Mutating an antibody Fv against the HTH-type transcriptional regulator YwnA

Target, YwnA: MRTDSKLSRMLHVLLHMARNNKTYTSDEIAQMLSTNPVVIRRTMAGLKKAGFIHSEKGPKGGWSLVEDLSKITLFDIYNAVGEPTIFAMGNERVNPDCAVERVVNAALDDAMNQAQTILLTQLKATTLADLALGFDQICTQESFK

Starting Fv, numbered sequentially along each chain: VH: QVQLQESGPGLVKPSETLSLTCTVSGFDVDHSSLHWVRQAPGKGLEWLGVIIAGELTFYNTPFTSRLTISVDTSKNQFSLKLSSVTAADTAVYYCARTYIFGAFHWGQGTLVTVSS VL: EIVLTQSPDFQSVTPKEKVTITCRASQSVSSYLHWYQQKPDQSPKLLIKHASILESGIPSRFSGSGSGTDFTLTINSLEAEDAATYYCQQSSSLPYTFGQGTKLEIK

Computed backbone of the complex, before any changes:
């Protein structure tokens, strides 16, 4: 099982944008994530289309967050980055040789779908504001110590 | 600013249904994990259940047959109903919210007495 | 379910002393362990979340440590206003559970 790095990387970027409350260029974000600016522009365009960030044009252009982070859930970000697969537990396509194998595969698929539904529902219960507050509290404590 | 406030009757007769409402502000009830916790007089804290994103409920085992937690998104409220109450259900009832780590941010609490 | 056992149940402490309260879990809760202060007729107040993160507005004399099964709440240089009952709570698995409480008096 692997967490989709696309979701995690995007959340990392959004939390830095929230903490610093400033516009970031695609080049700056690409450096933060060790990737290229073309990938960043594509992903940020998706988030803009979903209504979670603004873009500015011109020499100081870039990306910035919308104002009310309490309305943006982790599920919203999950959808905006293309609904990446969360679980990679294997219903590989196989030509089943017997009825027992088909019944077992159906039961495993059902269990996986139910688990994924629970996980996605929990993503709806966490907002970007919640994450930003937690991140800021940790950074503030380390600055004082 | 996150705030939670319990409301409901302070006295409930045995065998009836205890019904409480929590009014919240600073967050949406369908974008939160929202809990009920109670404390009998002079006793410790007892977790009753949670509703997650207004969709998924989990109840503590002793309460699975008597407890209902639900949301009203139009009023930004969530509620508790506990049926067939007895004197053992006398407690201060708290609504609470969790988010990142599962720590509680608590309402004020409301005392409910079950008495004839 | 995960049982949390606090020690001590009760402690009478002189102001300015260091106070240590422990919480032991019956199985690992990782760092999903939180500490609350409750004064008479008040709701619990979050002090420490995720084993060691101090909640905003809580005095720096409070600190938390531990992971897995053994956790500690520490109050450096106790003040009179710290007289209260203290609870630990785990959020590693449902049902969420609380310790039995530690009552702290100043004397």
């Amino acid at each position: 099982m692997r967490t989709d790095s696309k979701l995690s990387r995007m959340l990392h970027v959004l939390l830095h944008m929230a903490r610093n409350n400033k516009t970031y260029t695609s080049d700056e974000i690409a450096q933060m994530l060790s990737t290229n600016p073309v990938v960043i522009r594509r992903t940020m365009a998706g988030l803009k289309k979903a209504g979670f960030i603004h873009s500015e044009k011109g020499p100081k252009g870039g990306w910035s967050l919308v104002e009310d982070l309490s309305k943006i859930t982790l599920f919203d970000i999950y959808n905006a980055v293309g609904e990446p697969t969360i679980f990679a537990m294997g219903n590989e396509r196989v030509n089943p040789d017997c009825a027992v194998e088909r019944v077992v595969n159906a039961a495993l698929d059902d269990a996986m779908n139910q688990a994924q539904t629970i996980l996605l529902t929990q993503l709806k219960a966490t907002t970007l504001a919640d994450l930003a507050l937690g991140f800021d509290q940790i950074c503030t404590q380390e600055s004082f110590k | 600013q996150v705030q939670l406030q319990e409301s409901g009757p302070g006295l409930v007769k045995p065998s009836e249904t205890l019904s409480l409402t929590c009014t919240v502000s600073g967050f949406d009830v369908d974008h939160s994990s929202l809990h009920w916790v109670r404390q009998a007089p002079g006793k410790g804290l007892e977790w009753l259940g949670v509703i997650i994103a207004g969709e998924l409920t989990f109840y503590n085992t002793p309460f699975t047959s008597r407890l209902t937690i639900s949301v009203d998104t139009s009023k930004n409220q969530f509620s508790l109903k506990l049926s067939s109450v007895t004197a053992a259900d006398t407690a201060v009832y708290y609504c609470a919210r969790t988010y990142i780590f599962g720590a509680f941010h608590w309402g004020q609490g409301t005392l409910v007495t079950v008495s004839s | 379910e995960i049982v949390l056992t606090q020690s001590p149940d009760f402690q009478s402490v002189t102001p300015k002393e260091k106070v240590t309260i422990t919480c032991r879990a019956s199985q690992s809760v990782s760092s999903y362990l939180h500490w609350y202060q409750q004064k008479p007729d008040q709701s619990p107040k979050l002090l420490i979340k995720h084993a060691s993160i101090l909640e905003s507005g809580i005095p720096s004399r409070f600190s938390g440590s531990g992971s897995g099964t053994d956790f500690t709440l520490t109050i450096n240089s106790l003040e009179a206003e710290d007289a209260a009952t203290y609870y630990c709570q785990q959020s590693s698995s449902l049902p969420y559970t609380f310790g039995q409480g530690t009552k702290l008096e100043i004397k």

Every structure and binding effect described here is a computational prediction, not a measurement.

1. Q: VH Tyr99 rests against target Leu133, and VL Glu55 grazes target Gln137. Would one expect a candidate with VH Y99L and VL E55Q to bind less well than the starting design?
A: No, comparable binding is expected, and the starting design remains the parent sequence. Leu99 has no steady contact, Gln55 still grazes target Gln137, and VL Ser56 loses its hydrogen bond to that residue. The lost contacts seem to count for little.

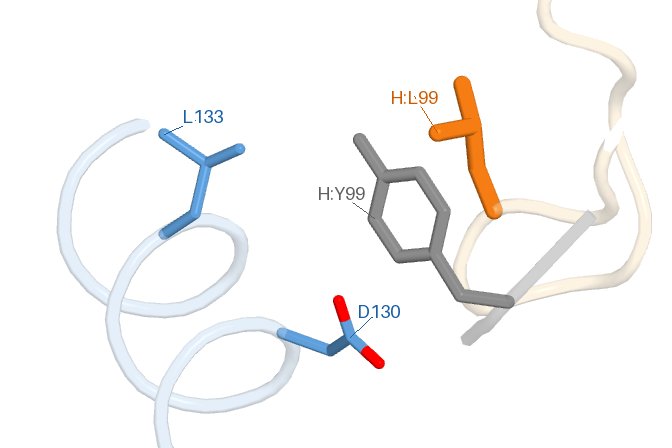
VH Y99L near target Asp130 and Leu133, with the old side chain gray, the new one orange and target residues blue. Only one of the repeated predictions is pictured each time, with dashes for its possible hydrogen bonds; a bond that most other predictions lack is treated as absent in the text.

2. Q: VH Ser32, in CDR-H1, lightly touches target Lys124 and Ala125. Which way does predicted affinity move with S32V?
A: Sharply downward, so the mutation is dropped. The candidate cannot be placed reliably on the target, leaving no contacts to interpret. A branched side chain may crowd this spot or distort the loop.

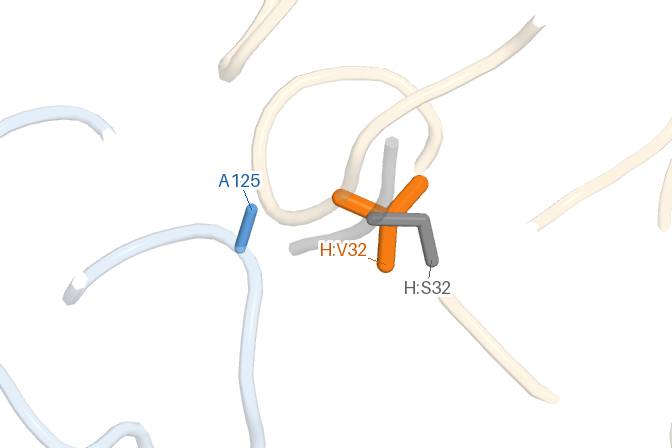
VH S32V, laid onto the parent's pose, beside target Ala125.

3. Q: VH Ser33 only brushes target Ala125. Relative to the parent sequence, is the S33R candidate predicted to be a tighter or a looser binder?
A: Tighter, and it becomes the parent sequence. Arg33 hydrogen-bonds to the backbone of target Gln122 and Ala125 and to the side chains of target Gln122 and Thr126, while lying against Ala125. VL Ile53 also gains contact with target Gln141. Arginine's length and multiple donors probably let it reach polar groups that serine cannot.

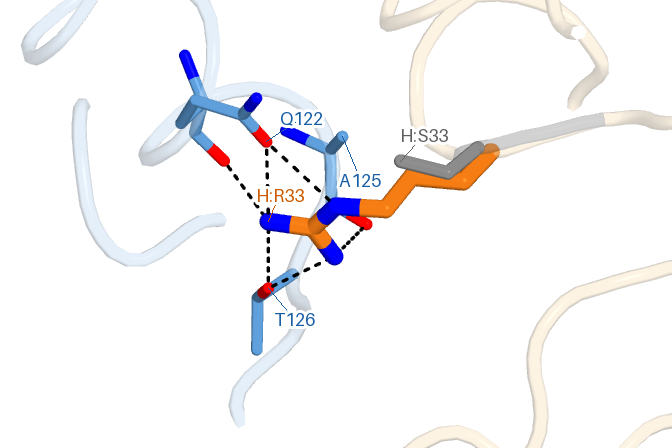
VH S33R with target Gln122, Ala125 and Thr126.

4. Q: VH Ala53 sits against target Lys124 and Ala125, and VH Ile100 against target Asp130 and Gly134. Weaker or stronger: the candidate with VH A53S and I100T?
A: Weaker, by prediction, and neither mutation is kept. Ser53 stays against target Lys124 and hydrogen-bonds to the backbone of target Thr121 and Ala125, while Thr100 only skims isoleucine's partners. The new bonds may not repay the lost nonpolar packing, though the two effects cannot be separated.

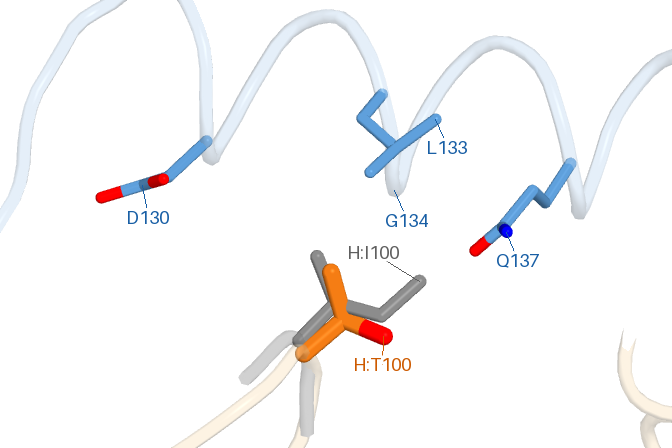
VH I100T with target Asp130, Leu133, Gly134 and Gln137.

5. Q: VH Ile52, in CDR-H2, leans on target Gln122, and VL Glu55 just reaches target Gln137. How do VH I52S and VL E55Q change binding?
A: They severely erode predicted binding, and the parent sequence stands. No dependable bound arrangement emerges. Since E55Q is tolerated in candidate 1, the loss of isoleucine's nonpolar bulk is the likelier cause.

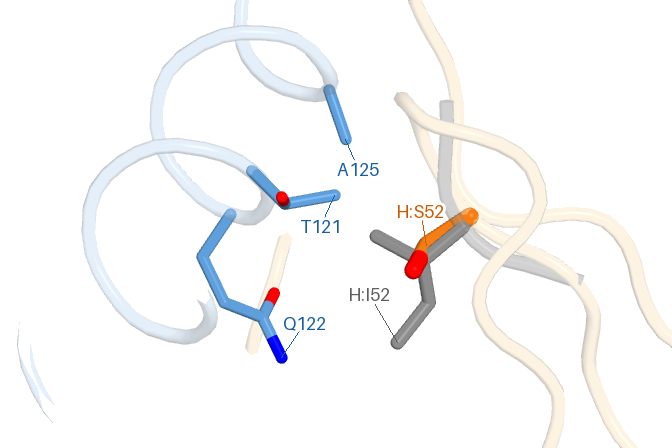
VH I52S, laid onto the parent's pose, with target Thr121, Gln122 and Ala125.

6. Q: VH His31 lies against Thr73, in a loop of the target. True or false: with H31A, the Fv is no longer predicted to bind as well as the parent sequence.
A: True, by a wide margin, and the mutation is discarded. The Fv's position on the target becomes uncertain. Alanine is probably too short to maintain contact with that loop.

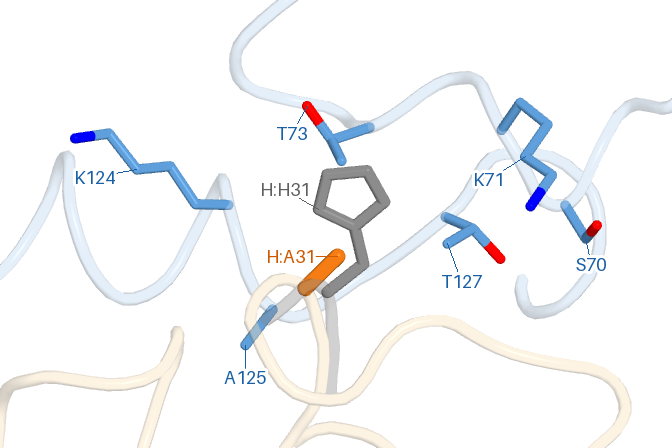
VH H31A, laid onto the parent's pose, near target Lys71, Thr73 and Thr127.

7. Q: VH Leu56 makes glancing contact with target Ile118 and Thr121. Would one anticipate weaker binding from the L56T candidate?
A: Yes, much weaker binding is anticipated, so leucine stays. The modelled complex is unreliable, and such light contacts do not readily explain so large a loss. Leucine may shelter a nonpolar patch or support CDR-H2 in a way that the shorter, polar threonine cannot.

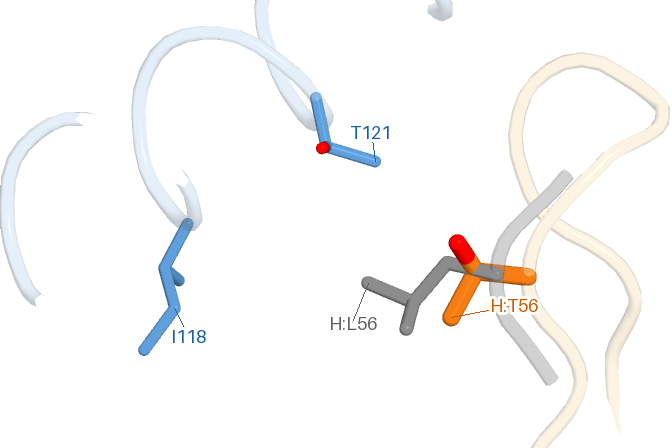
VH L56T with target Ile118 and Thr121.

8. Q: VH Ile52 rests on target Gln122. In which direction does affinity move with I52M?
A: Far downward in the prediction, leaving the parent sequence unchanged. No trustworthy binding geometry is found. Methionine is also nonpolar, so this result, alongside the serine in candidate 5, suggests that the site depends on isoleucine's compact, branched shape.

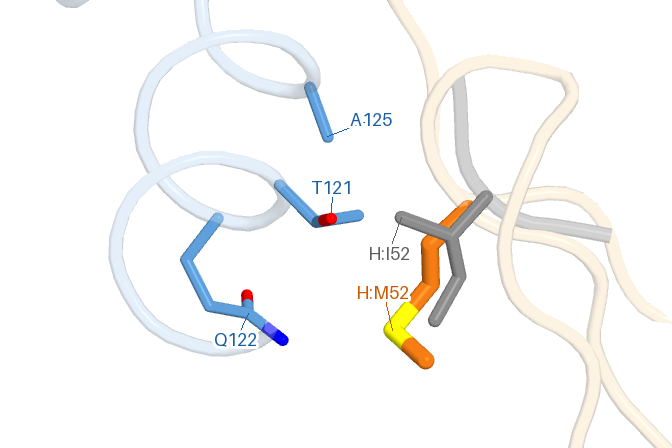
VH I52M with target Thr121, Gln122 and Ala125.

9. Q: VH His31 contacts target Thr73. Is the H31K candidate a tighter or a looser binder than the parent sequence?
A: Tighter, as computed, and H31K joins S33R in the parent sequence. Lys31 keeps the contact with target Thr73 and adds one with target Lys71. Two lysines cannot form a salt bridge, so the benefit probably comes from the long, flexible side chain lying along the target's surface.

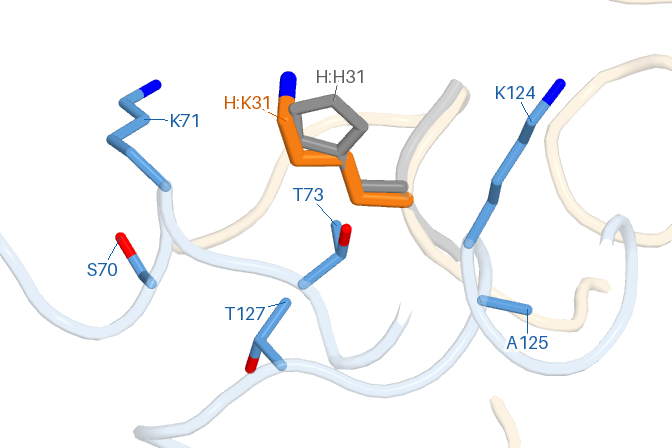
VH H31K near target Lys71, Thr73 and Thr127.

10. Q: VL Ser52, in CDR-L2, is in faint contact with target Gln141. Weaker or stronger: the candidate with S52P?
A: Neither; predicted binding is about the same, and the parent sequence is retained. Pro52 makes no lasting contact with the target. The loop appears to accept proline's rigidity, and serine's faint contact seems dispensable.

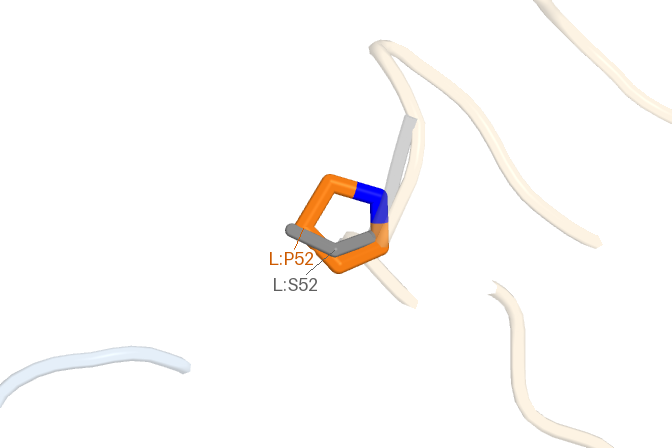
VL S52P, with no target residue close enough to be drawn.

11. Q: VH Lys31 lies along target Lys71 and Thr73. Briefly, what does K31V do to binding?
A: It greatly weakens predicted binding, so lysine stays. The candidate finds no convincing position on the target. Histidine and lysine serve here while alanine and valine do not, which suggests a need for reach, a polar end, or both.

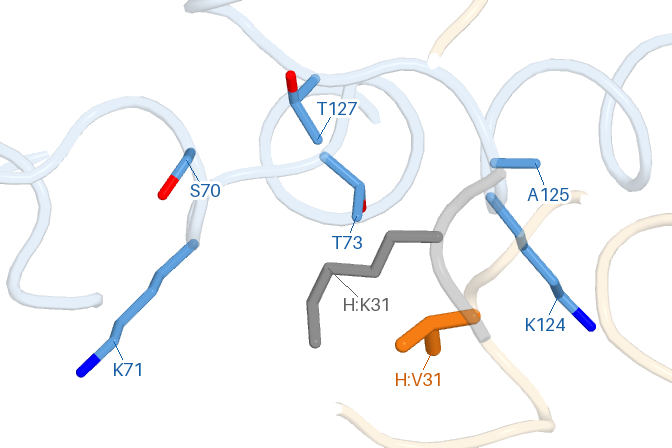
VH K31V near target Lys71, Thr73 and Thr127.

12. Q: VH Tyr99 now touches target Leu133 and hydrogen-bonds to target Gln137, while VL Ser52 grazes target Gln141. True or false: with VH Y99D and VL S52P, the Fv binds less well than the parent sequence.
A: False; it is predicted to bind better, and both mutations are carried forward. Asp99 has no steady target contact, but Pro52 forms a backbone hydrogen bond with target Gln141. VH Lys31 gains contact with target Thr127, and VH Phe101 with target Gly134. Since S52P alone changes little, the gain seems to require Y99D, by itself or with the proline. Perhaps the Fv settles slightly differently.

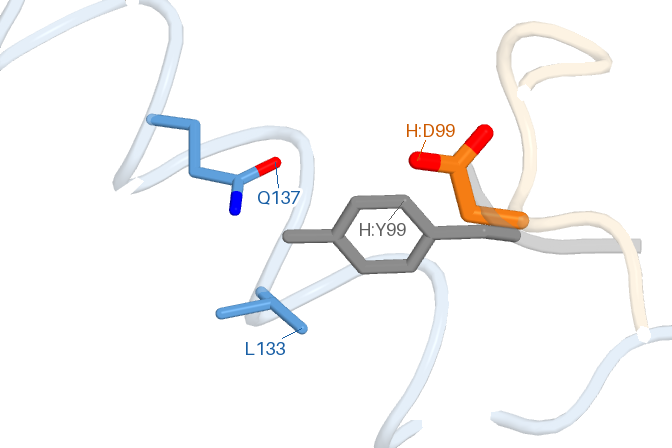
VH Y99D with target Leu133 and Gln137.

13. Q: VH Asp28 forms a salt bridge with target Lys71. Would one expect the D28E candidate to bind less well than the parent sequence?
A: No, similar binding is expected, and aspartate stays. Glu28 keeps the negative charge but only brushes target Lys71. The salt bridge probably contributes little, as is common for ion pairs exposed to water.

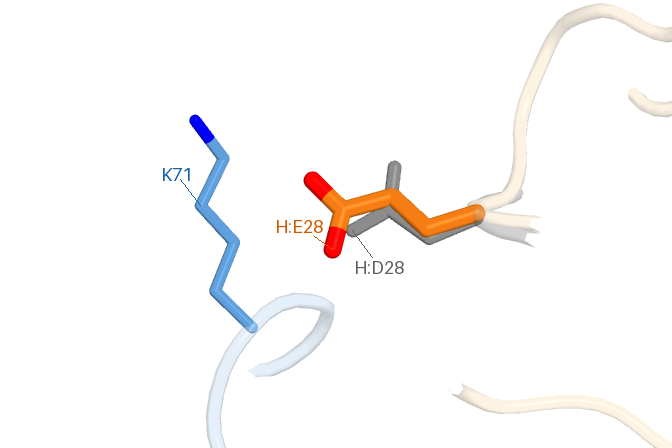
VH D28E with target Lys71.

14. Q: VH Phe101, in CDR-H3, covers target Gly134 and Ile138. Where does predicted affinity go with F101N?
A: Downward, and the mutation is not kept. Asn101 holds no stable contact, and VL Ile53 loses its packing against target Gln141. Glycine leaves a shallow hollow on a helix, which an aromatic ring probably fills better than a small polar amide.

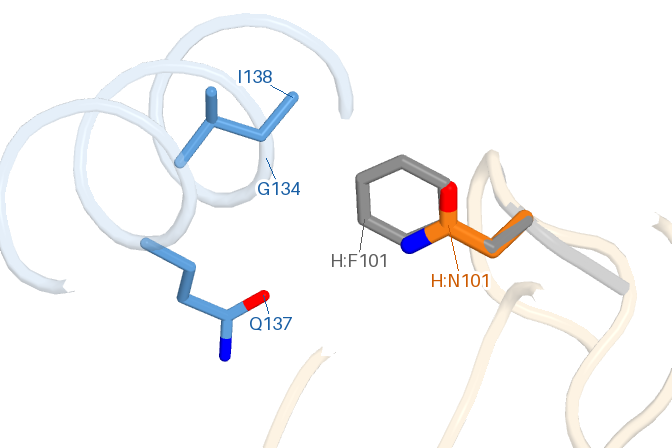
VH F101N with target Gly134, Gln137 and Ile138.

15. Q: VH Ser32 skims target Ala125, and VL Pro52 has a backbone hydrogen bond with target Gln141. Do VH S32F and VL P52D make a tighter or a looser binder?
A: A far looser one, by prediction, and both are dropped. Phe32 presses against target Thr127 and Asp130, but Asp52 scarcely reaches target Gln141, and VL Ile53 no longer packs against that residue. Either mutation could be responsible, though the result with S32V also suggests that VH position 32 tolerates bulk poorly.

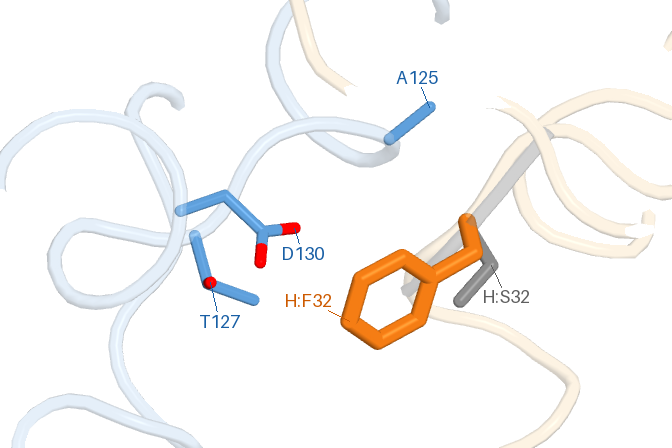
VH S32F with target Ala125, Thr127 and Asp130.

16. Q: VH Ala53 nestles against target Lys124 and Ala125, and VL Glu55 lightly touches target Gln137. Weaker or stronger: the candidate with VH A53M and VL E55S?
A: Much weaker, as modelled, so the parent sequence stands. The complex is too uncertain to show new contacts. Methionine may be too large for alanine's place against the target helix, but neither mutation is tested alone.

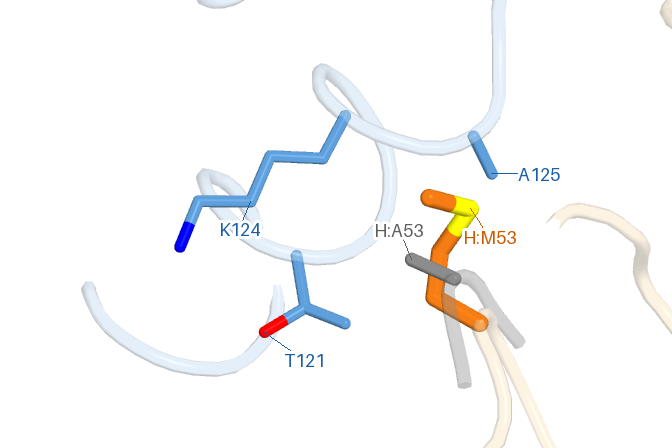
VH A53M with target Thr121, Lys124 and Ala125.

17. Q: VH Asp30 grazes target Lys124, as VL Glu55 does target Gln137. In short, how do VH D30T and VL E55I change binding?
A: They leave predicted binding about as it is, and neither is adopted. Thr30 still grazes target Lys124, while Ile55 has no steady contact. VH Asp28 loses its salt bridge to target Lys71, and VH Lys31 trades its packing against that residue for a hydrogen bond to its backbone. These changes may be minor or may offset one another.

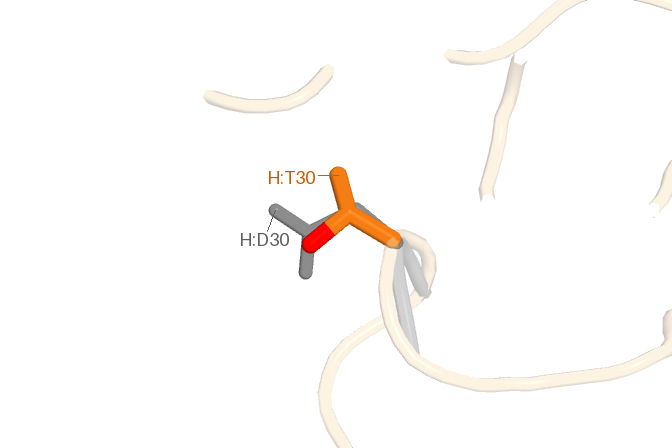
VH D30T, with no target residue close enough to be drawn.

The best design overall is candidate 12, which carries VH H31K, S33R and Y99D together with VL S52P. It is predicted to bind far better than the starting design, with moderate confidence in the modelled interface.

Final sequence: VH: QVQLQESGPGLVKPSETLSLTCTVSGFDVDKSRLHWVRQAPGKGLEWLGVIIAGELTFYNTPFTSRLTISVDTSKNQFSLKLSSVTAADTAVYYCARTDIFGAFHWGQGTLVTVSS VL: EIVLTQSPDFQSVTPKEKVTITCRASQSVSSYLHWYQQKPDQSPKLLIKHAPILESGIPSRFSGSGSGTDFTLTINSLEAEDAATYYCQQSSSLPYTFGQGTKLEIK

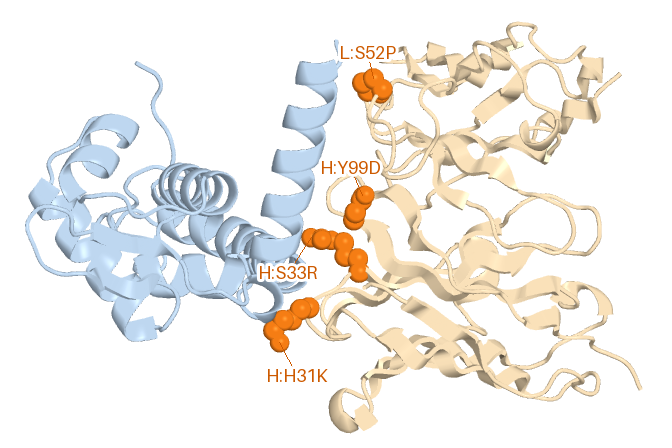
The whole final complex, with the target pale blue, the Fv pale orange and the side chains that differ from the start as orange spheres.

Against YwnA, the predictions favor an interface carried mainly by VH, with long, polar-tipped side chains in CDR-H1. VH Arg33 hydrogen-bonds to target Gln122, Ala125 and Thr126, and VH Lys31 stretches along target Lys71, Thr73 and Thr127. Each improves predicted binding as a single mutation.

They also favor well-fitted nonpolar side chains against the target's helices: branched VH Ile52 on Gln122, small VH Ala53 on Lys124 and Ala125, VH Leu56 on Ile118, VH Ile100 on Asp130, Leu131 and Gly134, and aromatic VH Phe101 on Gly134 and Ile138. VH Asp99 is favored in combination with VL Pro52, which joins VL Ile53 at target Gln141. Salt bridges from VH Glu55 to target Lys124 and from VH Arg97 to target Asp130, and a hydrogen bond from VL Lys49 to target Gln137, appear in both the starting and final models, though no candidate tests them.

The predictions argue against short nonpolar residues at VH 31, added bulk at VH 32, serine or methionine at VH 52, and smaller polar residues at VH 56 or 101. Methionine at VH 53 and threonine at VH 100 are also suspect, but only on the evidence of paired mutations. VH 28, VH 30 and VL 55 appear more forgiving.